# A minibinder against a formylglycine-generating enzyme family protein

The target is a formylglycine-generating enzyme family protein from Burkholderiales, or possibly one domain of it: MVLSDGSFQMGSREWSNSQPIHTVHIQSFVMGKYPVTQREWVAVMGNNPSHFSSGGDTCPVENVSWDDVQLFIQKLNAQTGHTYRLPSEAEWEYACRAGSTGKWCFGDDESEFQQYAWYDENSGDETHPVGKKKANGFGLYDMHGNVWEWCEDLWHPDYSGAPTTGQIWTDSSMGKTLARVLRGGCFNYNRFALAAYRNDDSPDGRFSNYGFRLAIASAR

The starting design is a 67-residue minibinder: MTTFERVLEATEEFLRDYLERHNLDNDGRVRLVGEAQKVITAIYDAGLITLAEALEIFPEIFRIVKR

This is the structural model for those sequences.
């Protein structure tokens, strides 16, 4: 999906790690409609790392680390001549919100969450084929639930000093653990996977509820 | 102590004790996070903690189980 440029309020009053709320200016870019599928991963990498296969190969690829994803992207770019990347955290939240200023992409009515997400109450503790729930206002699927999605950014425990553009936040803030951002909740997470809710893990962490989706800079 | 503080402390004690007694693989850790989060959600649904309080507990579950 080509996403138009815009500004949005990034963060949440609900959780300290998503504060301060700040204005971010996003340039137009392209984001995948879905998490990368097992079929797509296999086509590039020749193996399937995923734990869950009962729903078929249109389920999201999972059990991939941030490091594994970088290798996938390198190979995909070499094969296609494109400049695929992970989204920045700011781009991810902009895309997820799709203009919503509420808790979720659909606003604040939590009874709607099950229409948009595979989560702990409806997933049967496994991933599901992408694109089977309702799309958000930008036509993106599974931005809530199914798998946590890696972003390019290094983890920062709040937004003090955060970029005000869609750029990747990569400052070498401590020379310590270089955790990377995860977003969106997953199949065994609860309905409080808010659009602003943030998670992190070590770039070598692999879990059956971690996947990703792709972005590229828009030609437009 | 507030209800939130009691819930957080009990959650942390349970998880650390459970992890000391069980050598979980990654699948086991994913399942443990999921079950712990269901308990916190039920406490929220019962009106015993606020949404903001629940959102502070969920990351602690994640941090403890991943370590």
């Amino acid at each position: 999906m080509v996403l138009s440029d815009g500004s949005f309020q990034m963060g949440s009053r609900e959780w300290s790690n998503s504060q301060p709320i700040h204005t971010v200016h996003i340039q137009s870019f392209v984001m995948g409609k879905y998490p990368v599928t097992q079929r797509e991963w296999v086509a590039v990498m020749g193996n399937n790392p995923s734990h869950f296969s009962s729903g078929g190969d249109t389920c999201p690829v999972e059990n991939v680390s941030w490091d594994d994803v970088q290798l996938f992207i390198q190979k995909l770019n070499a094969q296609t001549g494109h400049t695929y990347r992970l989204p920045s955290e700011a781009e991810w939240e902009y895309a997820c919100r799709a203009g919503s200023t509420g808790k979720w992409c659909f606003g604040d009515d939590e009874s709607e969450f099950q229409q948009y997400a595979w989560y702990d109450e409806n997933s049967g503790d496994e991933t599901h084929p992408v694109g089977k729930k309702k799309a958000n206002g930008f036509g993106l699927y599974d931005m809530h639930g199914n798998v946590w999605e890696w972003c390019e950014d290094l983890w920062h425990p709040d937004y003090s000093g955060a970029p005000t553009t869609g750029q990747i936040w990569t400052d070498s803030s401590m020379g310590k653990t270089l955790a990377r951002v995860l977003r969106g909740g997953c199949f065994n997470y609860n309905r409080f996977a808010l659009a602003a809710y943030r998670n992190d893990d070590s770039p070598d962490g692999r879990f059956s509820n971690y996947g990703f989706r792709l972005a590229i800079a828009s030609a437009r | 102590m507030t209800t939130f503080e009691r819930v957080l402390e009990a959650t942390e004690e349970f998880l650390r004790d459970y992890l000391e007694r069980h050598n979980l693989d990654n699948d086991g850790r994913v399942r443990l996070v999921g079950e712990a989060q269901k308990v916190i959600t039920a406490i929220y649904d019962a009106g015993l903690i606020t949404l903001a309080e629940a959102l502070e507990i969920f990351p602690e579950i994640f941090r403890i189980v991943k370590r």

The site consists mostly of target loops, with the aromatic residues Trp15, Tyr189, Phe192, Tyr197 and Phe207, plus a stretch of strand carrying Asn199, Asp200 and Asp201. The binder meets it with helices 2 and 3. All structures and binding effects here are computed rather than measured, and may be mistaken.

Each trial mutates the working design, meaning the best so far, and is compared with it.

## Helix 3 and the target's strand

How does mutating binder Lys66 to Arg change predicted affinity? It raises it. The lysine only grazes target Asp201 and Tyr210. Arginine forms salt bridges with target Asp200 and Asp201, hydrogen-bonds to the Asp200 backbone and rests against Phe207. Its broad, positive guanidinium group plausibly suits this acidic patch, at least in the present design. Arg66 is carried forward.

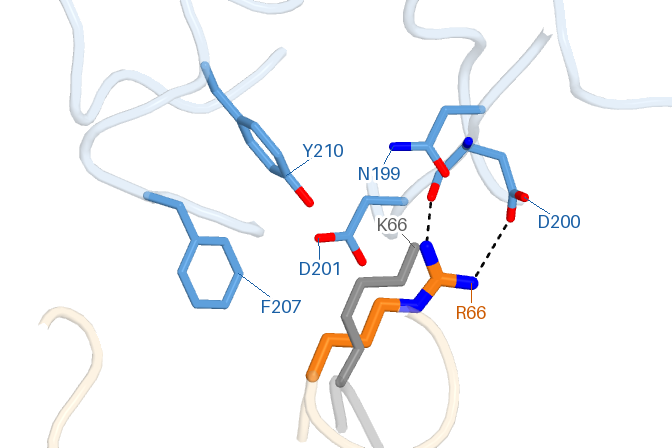
Binder Lys66 to Arg, with the old side chain gray, the new one orange, and target residues including Asp200, Asp201 and Phe207 blue. Here and below, any dashes link polar atoms that lie close in one sampled model; a bond that most other predictions lack is treated as absent in the text.

Should Ala52 to Glu and Phe62 to Met go into the working design together? Yes; the pair is predicted to boost binding. Glu52 lies against target Glu14, which alanine hardly reaches. Met62 keeps the contact with target Asn199 and trades Tyr210 for Trp148, while binder Arg66 gains a hydrogen bond to Asn199. A longer reach at 52 or a more flexible chain at 62 could help, but neither is tested alone. Both are kept.

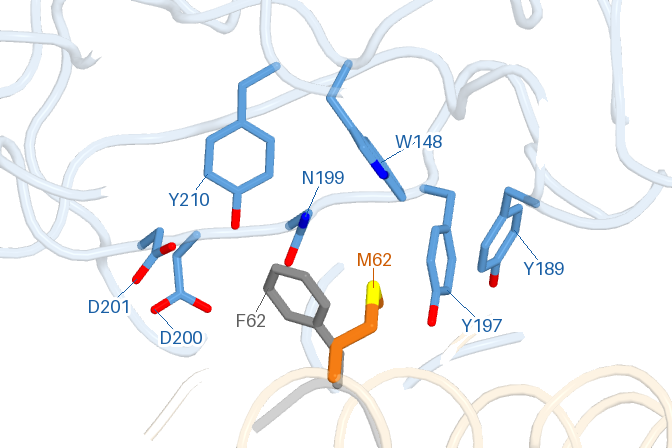
Binder Phe62 to Met, with target Trp148, Asn199 and Tyr210.

## The loops facing helices 2 and 3

Would the binder bind better or worse after Asn26 to Asp and Phe58 to Glu? Worse, according to the prediction. Asp26 stays against target Phe207 but loses the hydrogen bond to the Arg206 backbone. Glu58 still touches target Tyr189 and now hydrogen-bonds to Asn190, where the ring used to rest. Elsewhere, binder Arg66 loses its salt bridge with target Asp200. Removing an amide donor or burying a charge could each be costly. Neither mutation is kept.

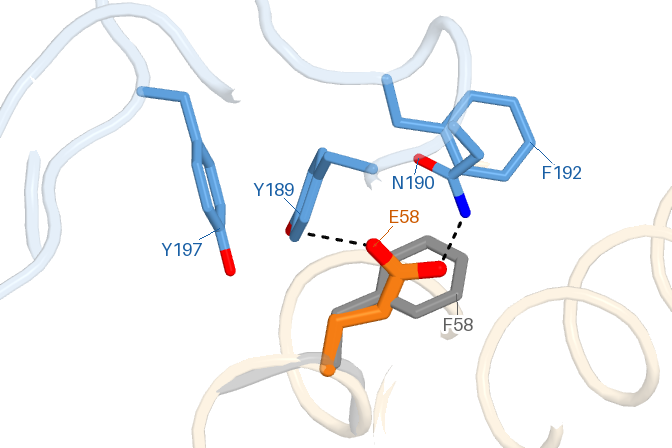
Binder Phe58 to Glu, with target Tyr189, Asn190 and Phe192.

Hypothetically, would Lys38 to Arg with Met62 to Leu weaken binding or strengthen it? The pair is expected to weaken it. Lys38 scarcely reaches target Asp120 and Asp125, whereas arginine touches the first and forms a salt bridge with the second. Leu62, however, largely loses methionine's contact with target Trp148 and Asn199. That loss may outweigh the new salt bridge, though the effects are not separated. The working design stays.

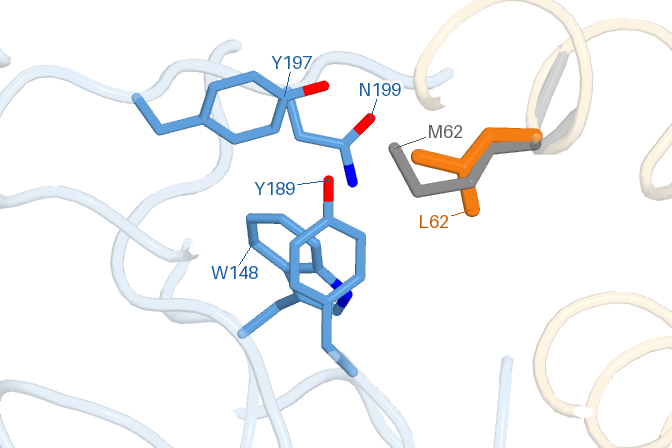
Binder Met62 to Leu, with target Trp148 and Asn199.

Where does a variant with Arg29 to Leu and Phe58 to Ile stand relative to the working design? Far behind in predicted binding. Leu29 makes fuller contact with target Phe207 than arginine does. Ile58 keeps target Tyr189 but loses Asn190, and the hydrogen bonds from binder Leu55 to target Tyr197 and binder Arg66 to target Asn199 disappear. A smaller, branched side chain may fill the ring's space poorly, although Leu29 could share the blame. Both are dropped.

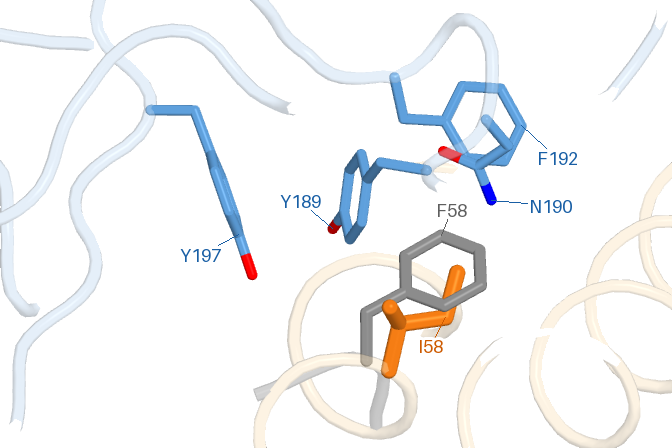
Binder Phe58 to Ile, with target Tyr189, Asn190 and Tyr197.

What does Asp45 to Trp do to affinity? It lowers the computed affinity. Aspartate forms a salt bridge with target Arg191, while tryptophan merely brushes Arg191 and Glu110. The binder apparently gives up a charge pair and gets little from the large ring in return. Asp45 stays.

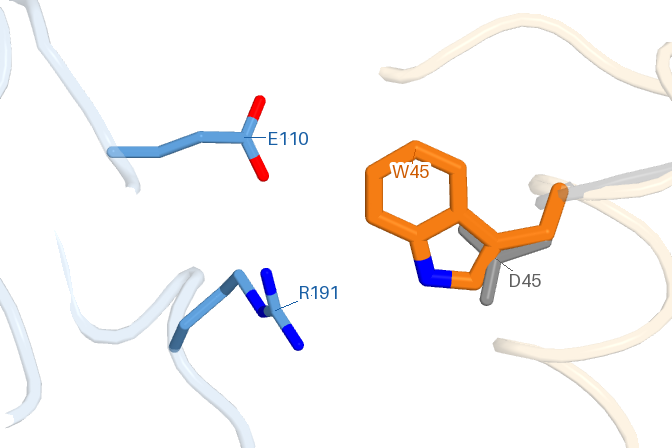
Binder Asp45 to Trp, with target Glu110 and Arg191.

Is Phe58 to Tyr worth adopting? It is optional; predicted binding is about the same. Both rings lie against target Tyr189 and Asn190. Together with the Glu and Ile variants, this suggests that the aromatic ring matters and an added hydroxyl is tolerated. The working design keeps Phe58.

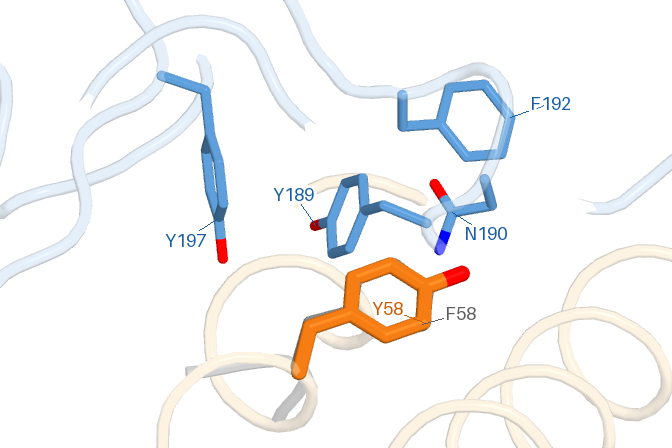
Binder Phe58 to Tyr, with target Tyr189 and Asn190.

## Helix 3 from target Trp15 to Asp200

Would binding be better or worse after Glu56 to Pro? Worse, as modelled. Proline still touches target Trp15 but loses the hydrogen bond to Ser16. Binder Arg66 also loses its hydrogen bond to target Asn199 and its salt bridge with Asp200. Proline lacks a backbone amide hydrogen and may disturb helix 3, which could explain these distant changes. Glu56 stays.

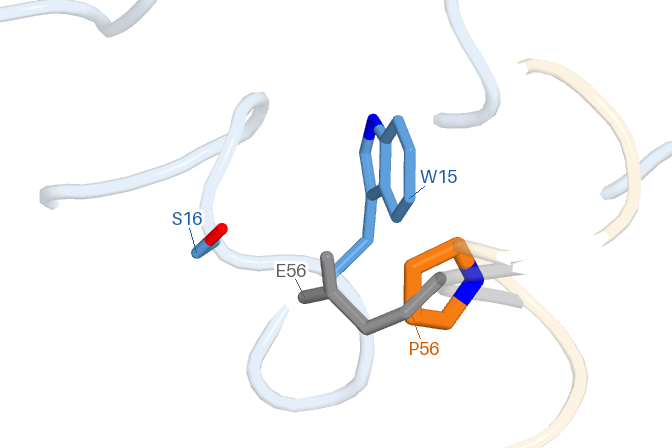
Binder Glu56 to Pro, with target Trp15 and Ser16.

Would Pro59 to His make this a weaker binder or a stronger one? The prediction is stronger. Proline contacts target Trp15. Histidine keeps that contact, reaches target Trp155 and hydrogen-bonds to Asp200, while its backbone bonds to Tyr197. Nearby, binder Glu56 switches its hydrogen bond from target Ser16 to Trp15. A polar ring seems suited to this mix of aromatic and acidic neighbours, and removing a helical proline may also help. His59 is carried forward.

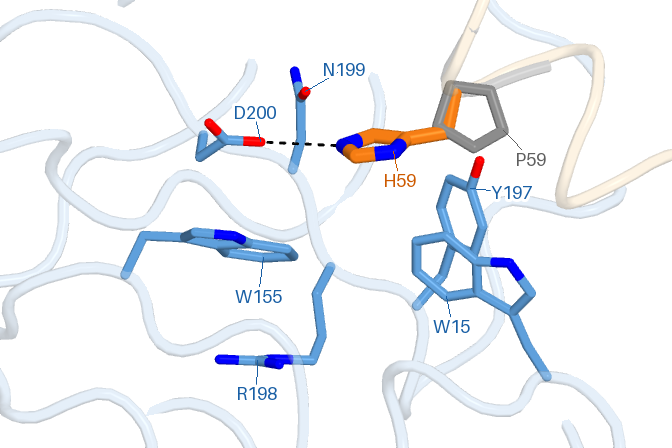
Binder Pro59 to His, with target Trp15, Trp155, Tyr197 and Asp200.

Where do Lys38 to Arg and Leu55 to Phe together place the binder? Behind the working design in predicted binding. Arg38 again gains a salt bridge with target Asp125. Phe55 keeps leucine's contacts with target Glu14, Trp15 and Tyr197 and adds Phe192 and Leu194. However, binder His59 loses its backbone hydrogen bond to Tyr197. The larger ring may displace its neighbours, though this trial cannot separate the mutations. Neither is kept.

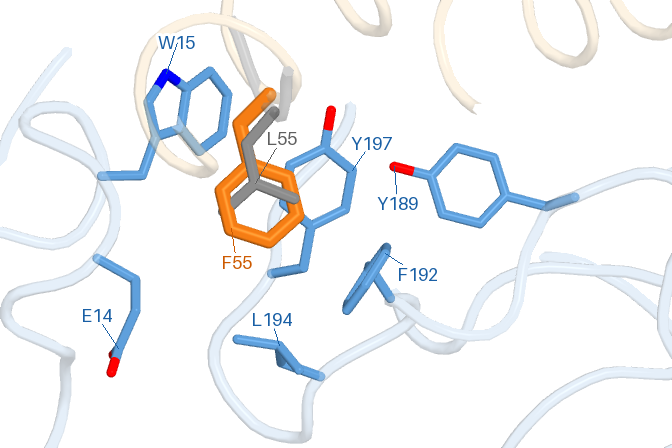
Binder Leu55 to Phe, with target Trp15, Phe192, Leu194 and Tyr197.

How does reverting Arg66 to Lys change affinity? It leaves predicted affinity about the same. Lysine retains contact with target Phe207 but gives up arginine's bonds to Asn199, Asp200 and Asp201. The contacts do not explain why this costs so little. Arginine's earlier advantage may depend on the surrounding binder residues, which have since changed. Arg66 stays.

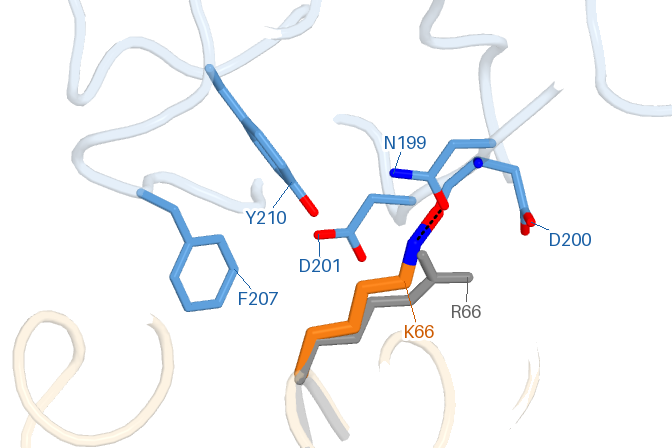
Binder Arg66 to Lys, with target Asp200, Asp201 and Phe207.

Should His59 to Gly and Met62 to Phe be adopted together? No; they are expected to undermine binding. Glycine keeps the backbone bond to target Tyr197 but loses Trp15, Trp155 and Asp200. Phe62 trades target Trp148 back for Tyr210, and binder Arg63 loses a salt bridge with Asp200. Removing the histidine ring is a plausible cause, but Phe62 may contribute. The working design is unchanged.

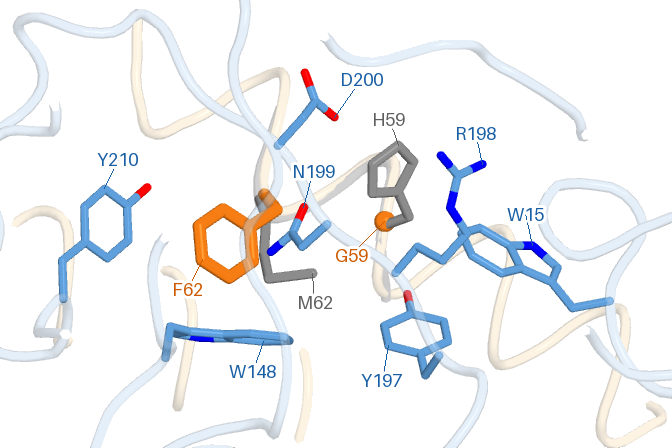
Binder His59 to Gly and Met62 to Phe, with target Trp15, Trp148, Asp200 and Tyr210.

## The loops around target Asp120 and Glu14

Would the binder bind better or worse after Lys38 to Glu? Neither; predicted binding is similar. Lysine makes only glancing contact with target Asp120 and Asp125. Glutamate puts a negative charge near Asp120, while binder Glu35 is no longer close to Asp125. These changes may offset each other, or the position may simply matter little. Lys38 stays.

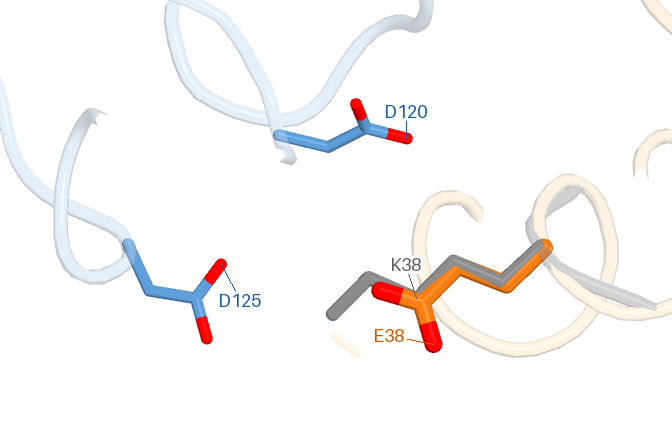
Binder Lys38 to Glu, with target Asp120 and Asp125.

Would Leu55 to Phe combined with Arg66 to Lys hurt binding or help it? It is predicted to hurt. Phe55 again adds target Phe192 and Leu194, and binder His59 again loses its backbone bond to target Tyr197. Lys66 leaves the target's strand and hydrogen-bonds to Asn209 and Tyr210. Since Lys66 alone makes little difference, Phe55 is the likelier cause, perhaps through crowding. Neither is kept.

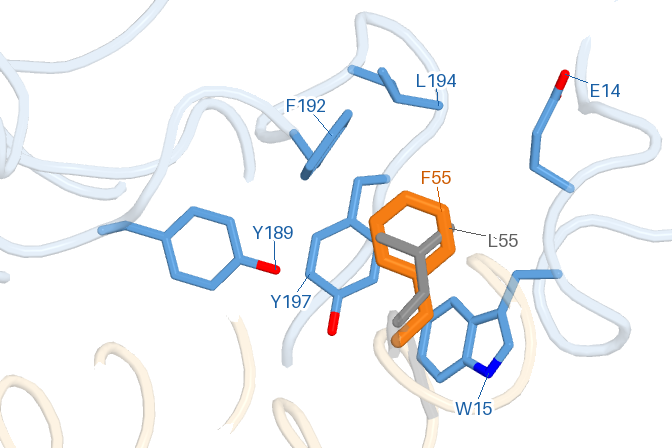
Binder Leu55 to Phe, with target Glu14, Phe192, Leu194 and Tyr197.

Where does the Glu52 to Asp variant stand? Level with the working design in computed binding. Both side chains lie against target Glu14, so the difference in length seems unimportant. Glu52 stays.

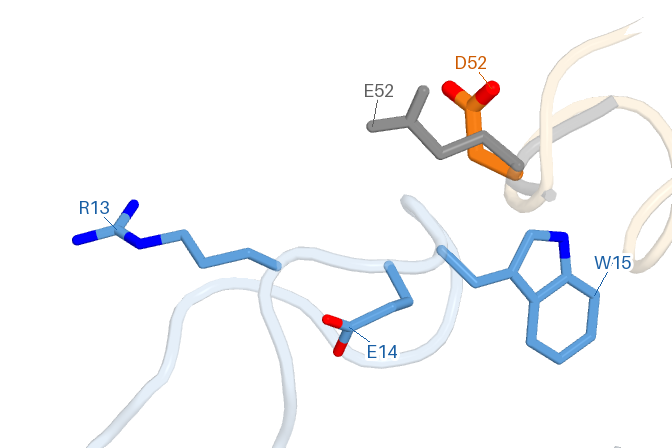
Binder Glu52 to Asp, with target Arg13, Glu14 and Trp15.

## The whole interface

The best design combines Ala52 to Glu, Pro59 to His, Phe62 to Met and Lys66 to Arg. It is predicted to bind far better than the start, and its interface is modelled with confidence.

Its sequence is: MTTFERVLEATEEFLRDYLERHNLDNDGRVRLVGEAQKVITAIYDAGLITLEEALEIFHEIMRIVRR

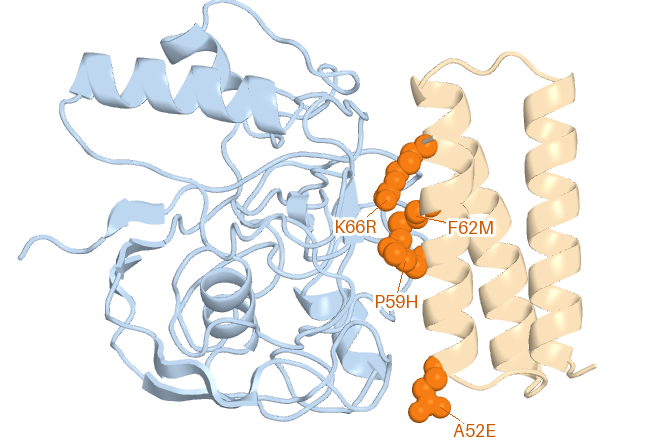
The final complex, with the target pale blue, the binder pale orange and the side chains that differ from the start as orange spheres.

The predictions favor an interface carried largely by binder helix 3. They prefer histidine at 59, reaching target Trp15, Trp155 and Asp200, and an aromatic ring at 58, either Phe or Tyr, against target Tyr189 and Asn190. Leucine at 55 and flexible methionine at 62 also look preferable, though that evidence comes from paired mutations. On helix 2, they favor keeping Asp45 opposite target Arg191.

There is more freedom elsewhere in the finished binder: Arg or Lys serves at 66, Glu or Asp at 52, and Lys or Glu at 38. The predictions argue against proline at 56 and tryptophan at 45, and more tentatively against removing the ring at 58 or 59. They also discourage phenylalanine at 55, even though it touches more of the target.